The starting design was an 88-residue minibinder that lay with its fourth, fifth and sixth strands against a NUDIX domain-containing protein from the Terrabacteria group. Nothing here was made or measured in a lab, so every structure and binding effect is a prediction.

Target sequence: MATYDIALVLLVDPSGAVLLQHRDEHAPASPNQWSLPGGHVEPGETPEEAARRELLEETGLTAGELHPLWSGPRPYEEGFPHTVTVHVFRGTTSARQEDVVLGEGRAMVFVPRDDVLNRELAVSSALVLPLHLNDA

Starting design: GRYRLAFRSGDTYVELDGLRAGPRVSADARFSTPDPRIARVLAVLLAQPVEDPSRVKVHVRAFLLDRNLQPLPYEARDFLIPRAALDQ

In silico complex, binder last:
């Protein structure tokens, strides 16, 4: 059992599509599910710094302004023994799908706004994406 | 729709009404609870095919949230319903 923080980025393109990662089958959390890109907050980092670093590492993209959208505990799931605090930032991009350099997972895709909830989402992404979509 | 889905999370009763396909499967969530911490239910529905083409499995993920949008219990339930129920 571990306790740590993660930072996630909800990145929106001009059409309203959201960048999502399809996690591989060996992922330590949420295997084969879709999630917002991100990862662990490292010692000495703020959550926003971690969000920016992870976005760059996983996708080759940078974000302009990032705004806090939501933070709180990862919803409990049986079989996931860790205590995780999740920090989600929202930003926009002019990047296109061809600008993405896949750094991790099976895919990194700008998913159309109306299709994001049709994916099998990691639990934190399933909580947060509706908050973004209802914020219209 | 005519289909109402319902479940309990502890002492909280959740109903999903107005089930519809739309651009994504959705419903109107309501709840009744003696727990004053619970301020909102957020339900995410995913329709999944099953072997019988006249039926569909609706996977429901329900987040019971306090007024600061902090998750209390998270519930997942599967409901097997007629596919026609989504066409209402």
């Amino acid at each position: 059992m571990a306790t740590y923080d993660i930072a996630l980025v909800l990145l929106v393109d001009p059409s309203g599509a959201v960048l999502l990662q399809h996690r591989d089958e060996h992922a330590p959390a949420s295997p084969n599910q879709w999630s917002l890109p991100g990862g662990h907050v490292e010692p000495g980092e703020t959550p926003e710094e971690a969000a920016r670093r992870e976005l760059l590492e996983e996708t080759g993209l940078t974000a302009g302004e990032l705004h806090p959208l939501w933070s709180g505990p990862r919803p409990y799931e049986e079989g996931f023994p860790h205590t995780v605090t999740v920090h989600v930032f929202r930003g926009t991009t002019s990047a296109r799908q061809e600008d993405v350099v896949l750094g991790e997972g099976r895919a990194m895709v700008f998913v159309p706004r109306d299709d994001v909830l049709n994916r099998e989402l990691a639990v934190s992404s399933a909580l947060v994406l509706p908050l973004h979509l209802n914020d219209a | 729709g005519r289909y109402r889905l319902a479940f309990r999370s502890g002492d909280t009763y959740v109903e999903l009404d107005g089930l519809r396909a739309g651009p994504r499967v959705s419903a109107d969530a309501r709840f009744s609870t003696p727990d004053p911490r619970i301020a909102r239910v957020l339900a995410v529905l995913l329709a999944q095919p099953v072997e019988d083409p006249s039926r569909v499995k609706v996977h429901v993920r329900a987040f019971l949230l306090d007024r600061n949008l902090q998750p209390l219990p998270y519930e997942a339930r599967d409901f097997l319903i007629p596919r026609a129920a989504l066409d209402q």

On the fifth strand, the binder's Phe63 sat among the target's Pro75, Val123, Ala126 and Leu127. Binder residues Leu42 and Leu65 covered more of the helical surface from Leu127 to Leu131, while Tyr74 rested against the target's Pro75, Glu77 and Val123.

To one side, the binder's Leu69, Gln70 and Pro71 followed a target strand, hydrogen bonding to Trp70 and Ser71. To the other, binder residues Pro23, Arg24, Leu46 and Arg61 met the target loop running from Asp114 to Leu121. Each variant was built on, and compared with, the best design so far, called the template.

The first variant paired P23G with F63W and was predicted to bind much worse. It could not be placed reliably on the target. In the binder, Pro23 had touched the target's Asp114 and made a backbone hydrogen bond to Asn118. Glycine may have loosened that loop, or tryptophan may have been too large for the hydrophobic patch around Phe63.

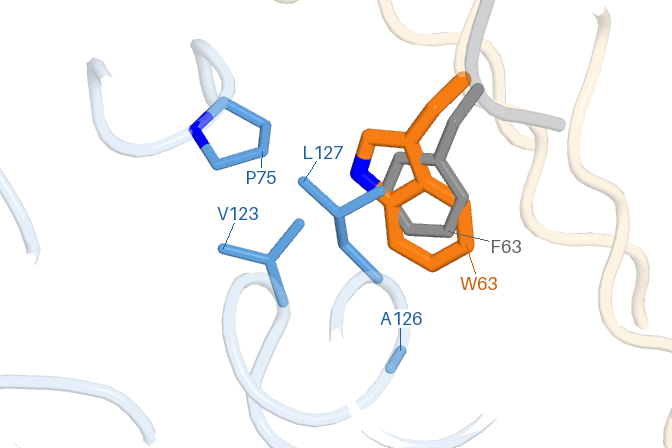
F63W laid onto the template's pose near target Pro75, Val123, Ala126 and Leu127, with the old side chain gray, the new one orange and target residues blue. Each close-up shows one of several predicted models, with close polar atoms joined by dashes; some don't hold up in repeat predictions, and the text doesn't count them.

With L45N and F63N, predicted binding was again far worse, and the binder took a different pose. Its Asn63 kept contact with the target's Pro75 and hydrogen bonded to the Tyr76 backbone, but left Val123, Ala126 and Leu127. A small amide is probably poor cover for those nonpolar side chains. The binder's Leu45 had only grazed target Leu117, and asparagine lost even that.

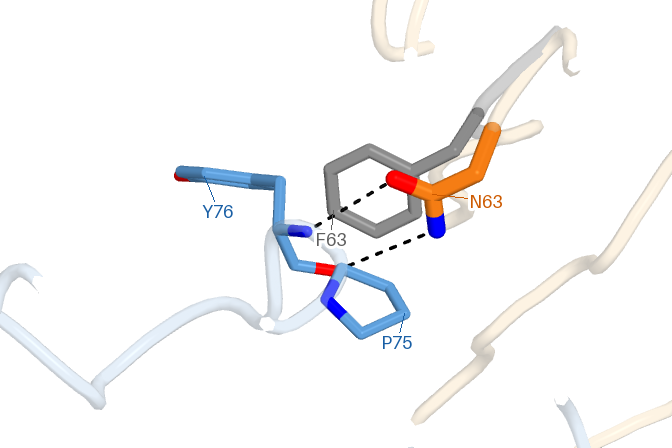
F63N with target Pro75 and Tyr76, the old binder laid onto the new pose.

L42V, F63M and Y74I together were predicted to bind much worse, leaving no trustworthy pose. All the new residues were hydrophobic, but valine is shorter than the leucine that had reached the target's Pro130 and Leu131, and both aromatic rings beside target Pro75 were gone. Shape may therefore matter here as well as hydrophobicity.

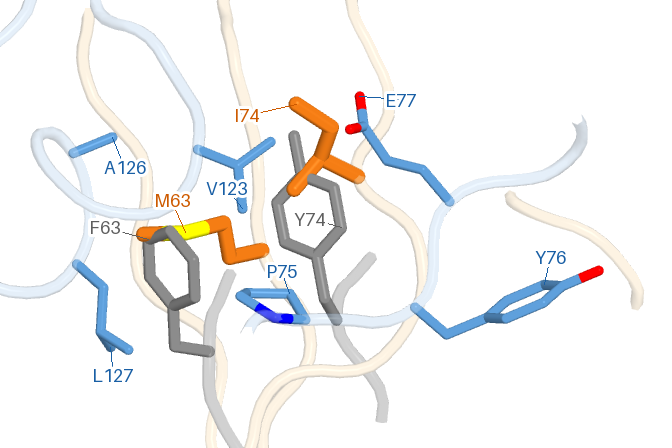
F63M and Y74I near target Pro75, Glu77, Val123, Ala126 and Leu127.

Combining L42N with F63W also gave far worse predicted binding, with no dependable placement. Asparagine put a polar group where the binder had met the target's nonpolar Pro130 and Leu131. Tryptophan at binder position 63 had now appeared in two poor variants, though each carried another plausible cause.

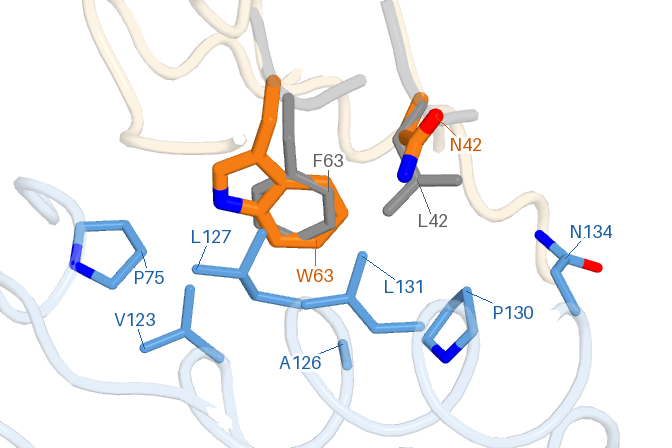
F63W and L42N near target Pro75, Val123, Leu127, Pro130 and Leu131.

A variant carrying L46N, R61G and L69N was predicted to bind much worse, and its position was uncertain. The binder's Leu46 had lain against target Asn118 and Glu120, Arg61 had hydrogen bonded to the Leu121 backbone, and Leu69 had touched Leu131 while bonding to Trp70. The substitutions removed nonpolar surface on both flanks and put a flexible glycine into a strand, any of which could have hurt.

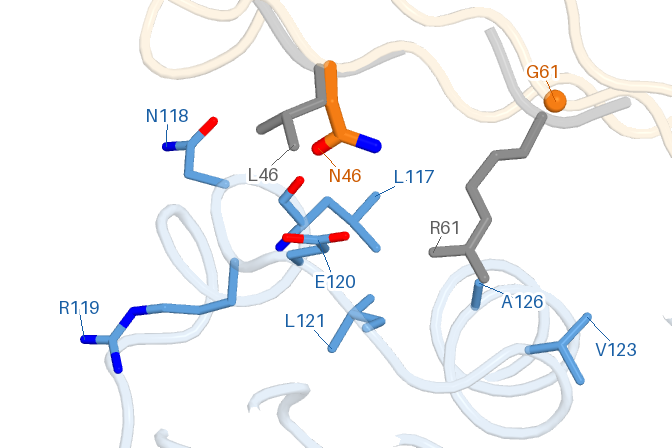
L46N and R61G laid onto the template's pose near target Asn118, Glu120 and Leu121.

R8E with R61Q was predicted to bind better and became the template. The binder's Gln61 kept the hydrogen bond that arginine had made to the backbone of target Leu121, so that bond did not require a long, charged side chain. Binder His59 also came into contact with target Glu120. Position 8, on the binder's first strand, had no lasting contact before or after, and the two substitutions' contributions could not be separated.

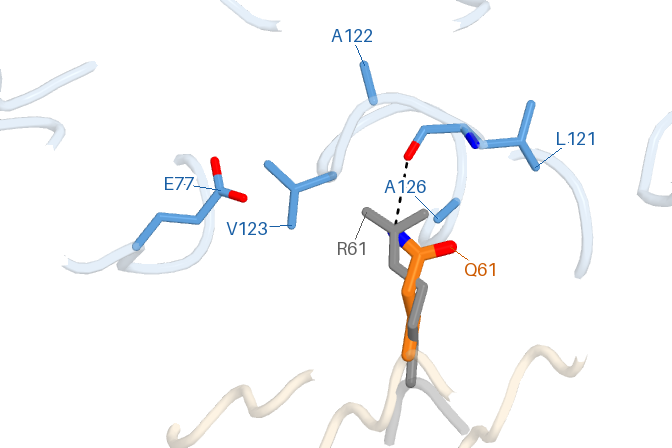
R61Q with target Glu77, Leu121, Ala122, Val123 and Ala126.

Predicted binding became far worse with P23D and D87E, and no reliable pose emerged. The binder's Pro23 only brushed target Asn118 in this template, and its Asp87 had no persistent contact, so the contacts explain little. Proline may have been helping to hold its loop in shape.

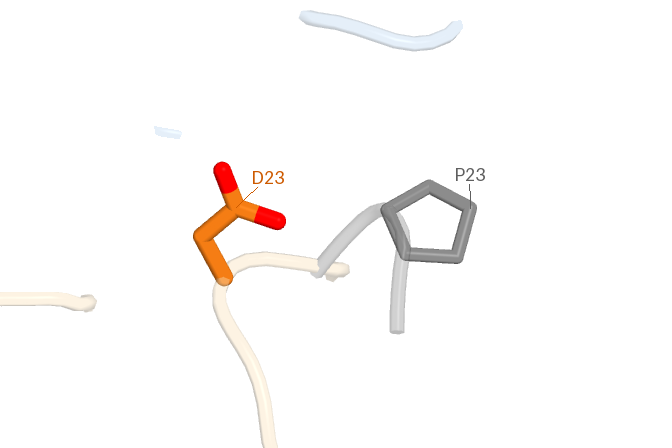
P23D laid onto the template's pose, with no target residue close enough to draw.

H59R and P73R gave a variant predicted to bind better, and both were carried forward. On the binder's fifth strand, Arg59 kept histidine's contact with target Glu120 and added a salt bridge. Arginine's reach and positive charge suit an acidic partner, making this the likelier explanation, although it was not tested alone. Binder position 73 had no regular contact as either residue, and the binder's Leu65 lost touch with target Leu127.

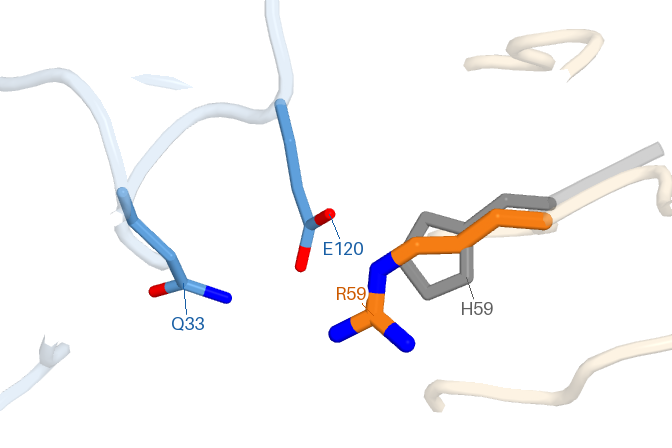
H59R with target Gln33 and Glu120.

When P23D was combined with R67A, the design was predicted to bind worse. Neither new loop residue held a contact with the target, but the interface rearranged. Binder residues Val44 and Leu65 picked up target Leu117 and Leu127, respectively. Meanwhile the binder's Leu42 and Pro71 lost contacts they had by then made with Leu127, and its Gln48 lost a hydrogen bond to target Glu120.

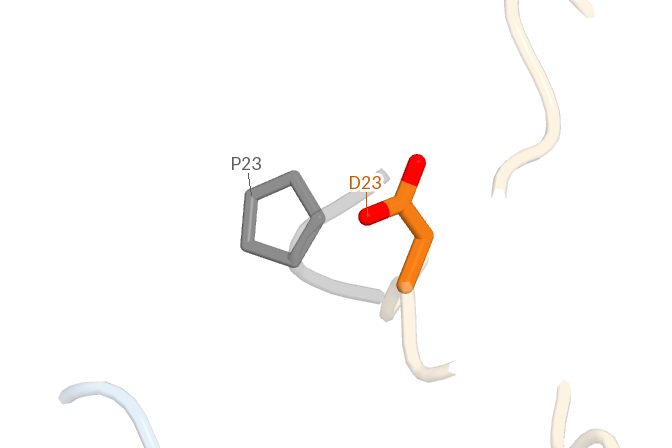
P23D, with no target residue near enough to be shown.

L42A and Q48Y, both on the binder's fourth strand, were predicted to make binding much worse. Tyr48 still hydrogen bonded to target Glu120, but alanine gave up leucine's contacts with target Leu127, Pro130 and Leu131, probably because it was too short. Binder residues 72 to 74 gained contacts with target Tyr76, including backbone hydrogen bonds, while the binder's Gln70 and Pro71 let go of target Ser71 and Pro73.

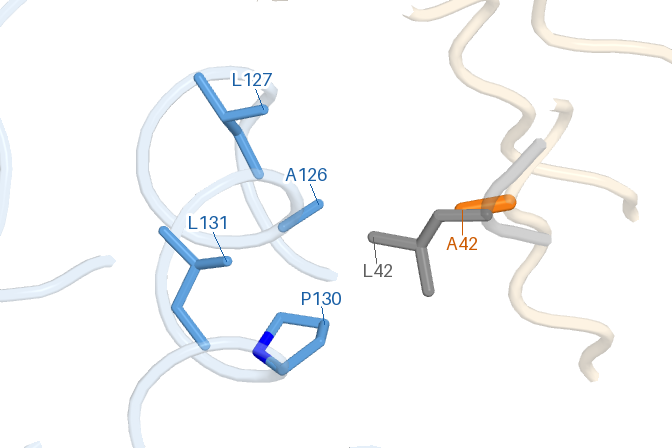
L42A with target Ala126, Leu127, Pro130 and Leu131.

The combination of R24D, L45M and F63V was predicted to bind far worse and had no convincing pose. The binder's Arg24 had leaned on target Leu117 and hydrogen bonded to its backbone, which a short, negative aspartate is poorly equipped to do. Valine at binder position 63 offered much less surface than a phenyl ring. Methionine replaced a leucine with only marginal contact.

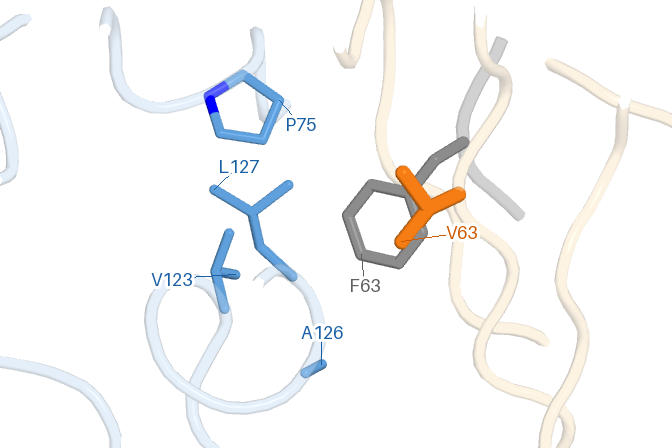
F63V near target Pro75, Val123, Ala126 and Leu127.

P23I and R24E shifted the pose, with much worse predicted binding. Neither new residue stayed in contact with the target, so Arg24's hold on target Leu117 was gone. The binder's Leu42 also lost target Leu127 and Pro130, and its Arg59 no longer lay against Glu120. This binder loop may help position the whole interface, since Phe63 was unchanged here.

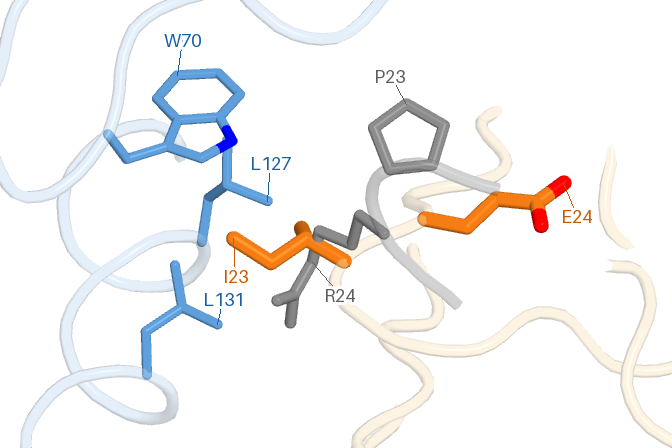
R24E and P23I with target Trp70, Leu127 and Leu131, the old binder laid onto the new pose.

S9M, V41L and R67A were together predicted to bind better, making this variant the template. None of these binder positions had a lasting target contact before or after, so any effect was presumably indirect. Binder Val44 gained target Leu117, and Leu65 regained Leu127 as Leu42 released it. The same exchange had accompanied P23D with R67A, hinting that R67A caused it and that P23D was the burden in that pair. The exchange alone did not explain the improvement.

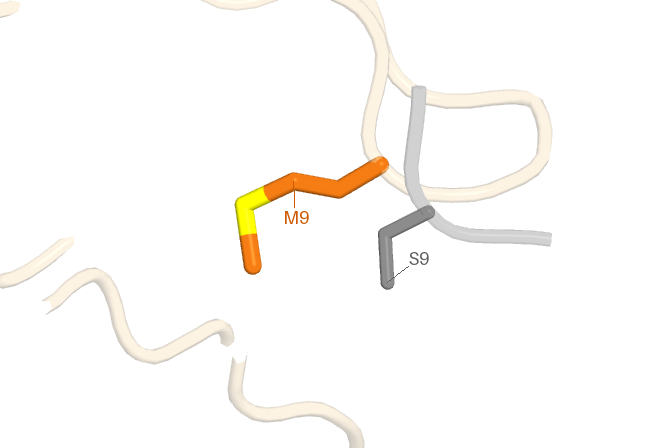
S9M, with no target residue within drawing distance.

The variant with P23A, L45F and L46S was predicted to bind worse. In the binder, Ala23 kept the backbone hydrogen bond to target Asn118, and Phe45 only skimmed Leu117 and Asn118. The clearest loss was at binder position 46, where leucine had spanned target Asn118, Arg119 and Glu120 but serine reached only Arg119. That stretch of loop probably favors a larger side chain.

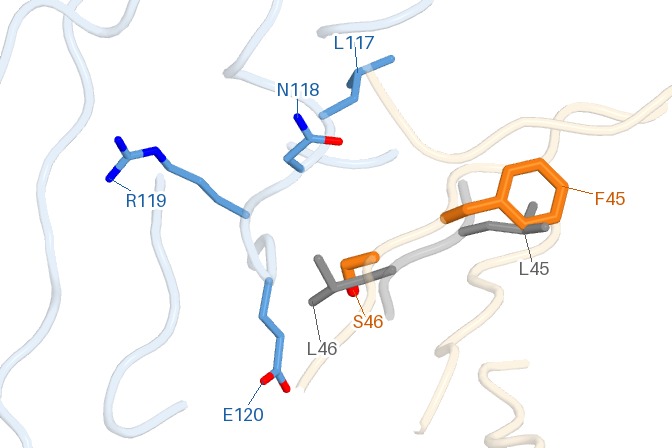
L46S and L45F with target Leu117, Asn118, Arg119 and Glu120.

Far worse binding was predicted for R40F, L42F and R59M. The binder's Met59 still touched target Glu120 but, being uncharged, could not form the salt bridge. Phe42 kept target Pro130, while Phe40 lost arginine's faint contact with Leu131 and Asn134. Binder residues Val44, Gln48 and Leu65 lost their partners too. Contacts between binder residues 72 to 74 and target Tyr76 reappeared, again apparently without making up for the losses.

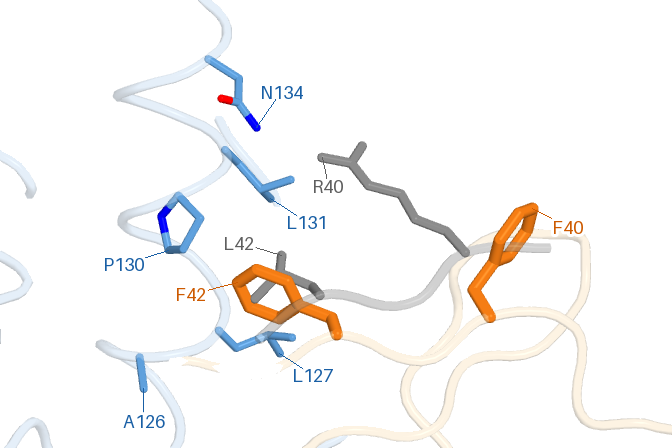
L42F and R40F with target Leu127, Pro130, Leu131 and Asn134.

R59K, F63I and Q70R were predicted to bind much worse, even though the binder's Lys59 preserved the salt bridge to target Glu120. Ile63 reached only target Ala126, leaving Pro75, Val123 and Leu127. The binder's Arg70 lacked glutamine's hydrogen bond to the target's Ser71 backbone and merely brushed Trp70 and Leu131. Binder Leu65 and Leu69 also came away, so the cost probably arose at the hydrophobic center, the neighboring loop or both.

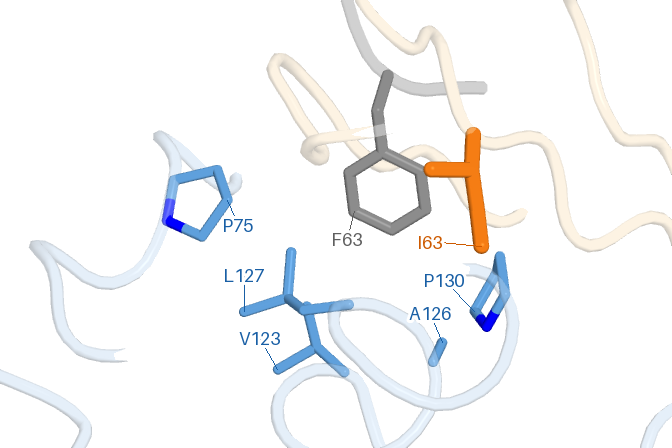
F63I with target Pro75, Val123, Ala126, Leu127 and Pro130.

With R40V and L65I, the binder was predicted to bind far worse and adopted a different pose. Its Val40 had no regular target contact, while Ile65 left target Leu127 and only grazed Pro130 and Asn134. Isoleucine branches closer to the backbone than leucine and may have fitted badly. However, an earlier template had improved while losing that Leu127 contact, so the loss of Arg40 may also have mattered.

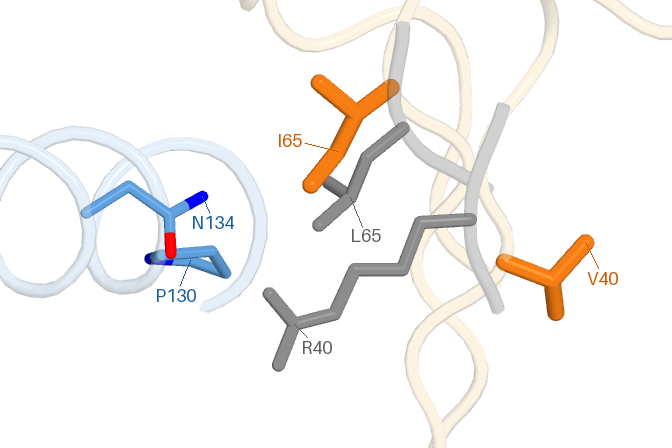
L65I and R40V with target Pro130 and Asn134, the old binder laid onto the new pose.

The best design overall was the template that acquired S9M, V41L and R67A, on top of R8E, R61Q, H59R and P73R. It was predicted to bind far better than the starting design, with a confidently modelled interface.

Final design: GRYRLAFEMGDTYVELDGLRAGPRVSADARFSTPDPRIARLLAVLLAQPVEDPSRVKVRVQAFLLDANLQPLRYEARDFLIPRAALDQ

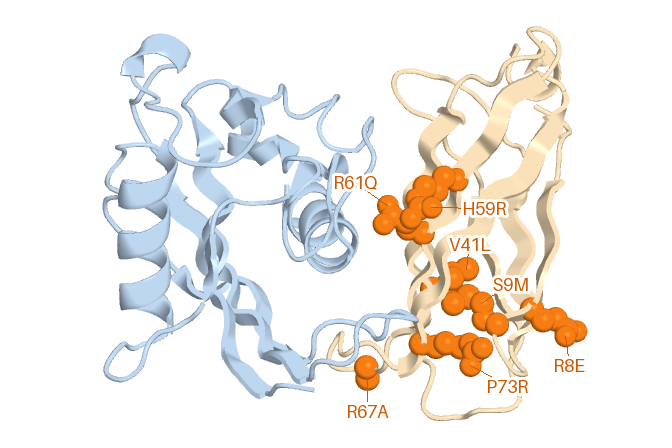
The final complex, with the target pale blue, the binder pale orange and side chains that differ from the start as orange spheres.

For this target, the predictions favor a hydrophobic center with binder Phe63 over the target's Pro75, Val123, Ala126 and Leu127. Around it belong Leu42 against target Pro130, Leu65 against Leu127 and Tyr74 beside Pro75 and Val123. The binder's Leu69, Gln70 and Pro71 support one flank along target Trp70 to Pro73.

On the other flank, the predictions favor a positive side chain at binder position 59, with arginine the best supported, and a hydrogen-bonding one such as glutamine at 48, both facing target Glu120. Glutamine at binder position 61 suits the target's Leu121 backbone. The binder's Pro23, Arg24, Val44 and Leu46 cover the target loop from Leu117 to Glu120.

The changes to avoid are replacing binder Phe63 or Leu42, even with other hydrophobic residues, putting acidic residues at 23 or 24, using small polar ones at 46, and trading existing contacts for backbone bonds to target Tyr76. Because substitutions always came in groups, these preferences are inferences, best supported where several variants agreed.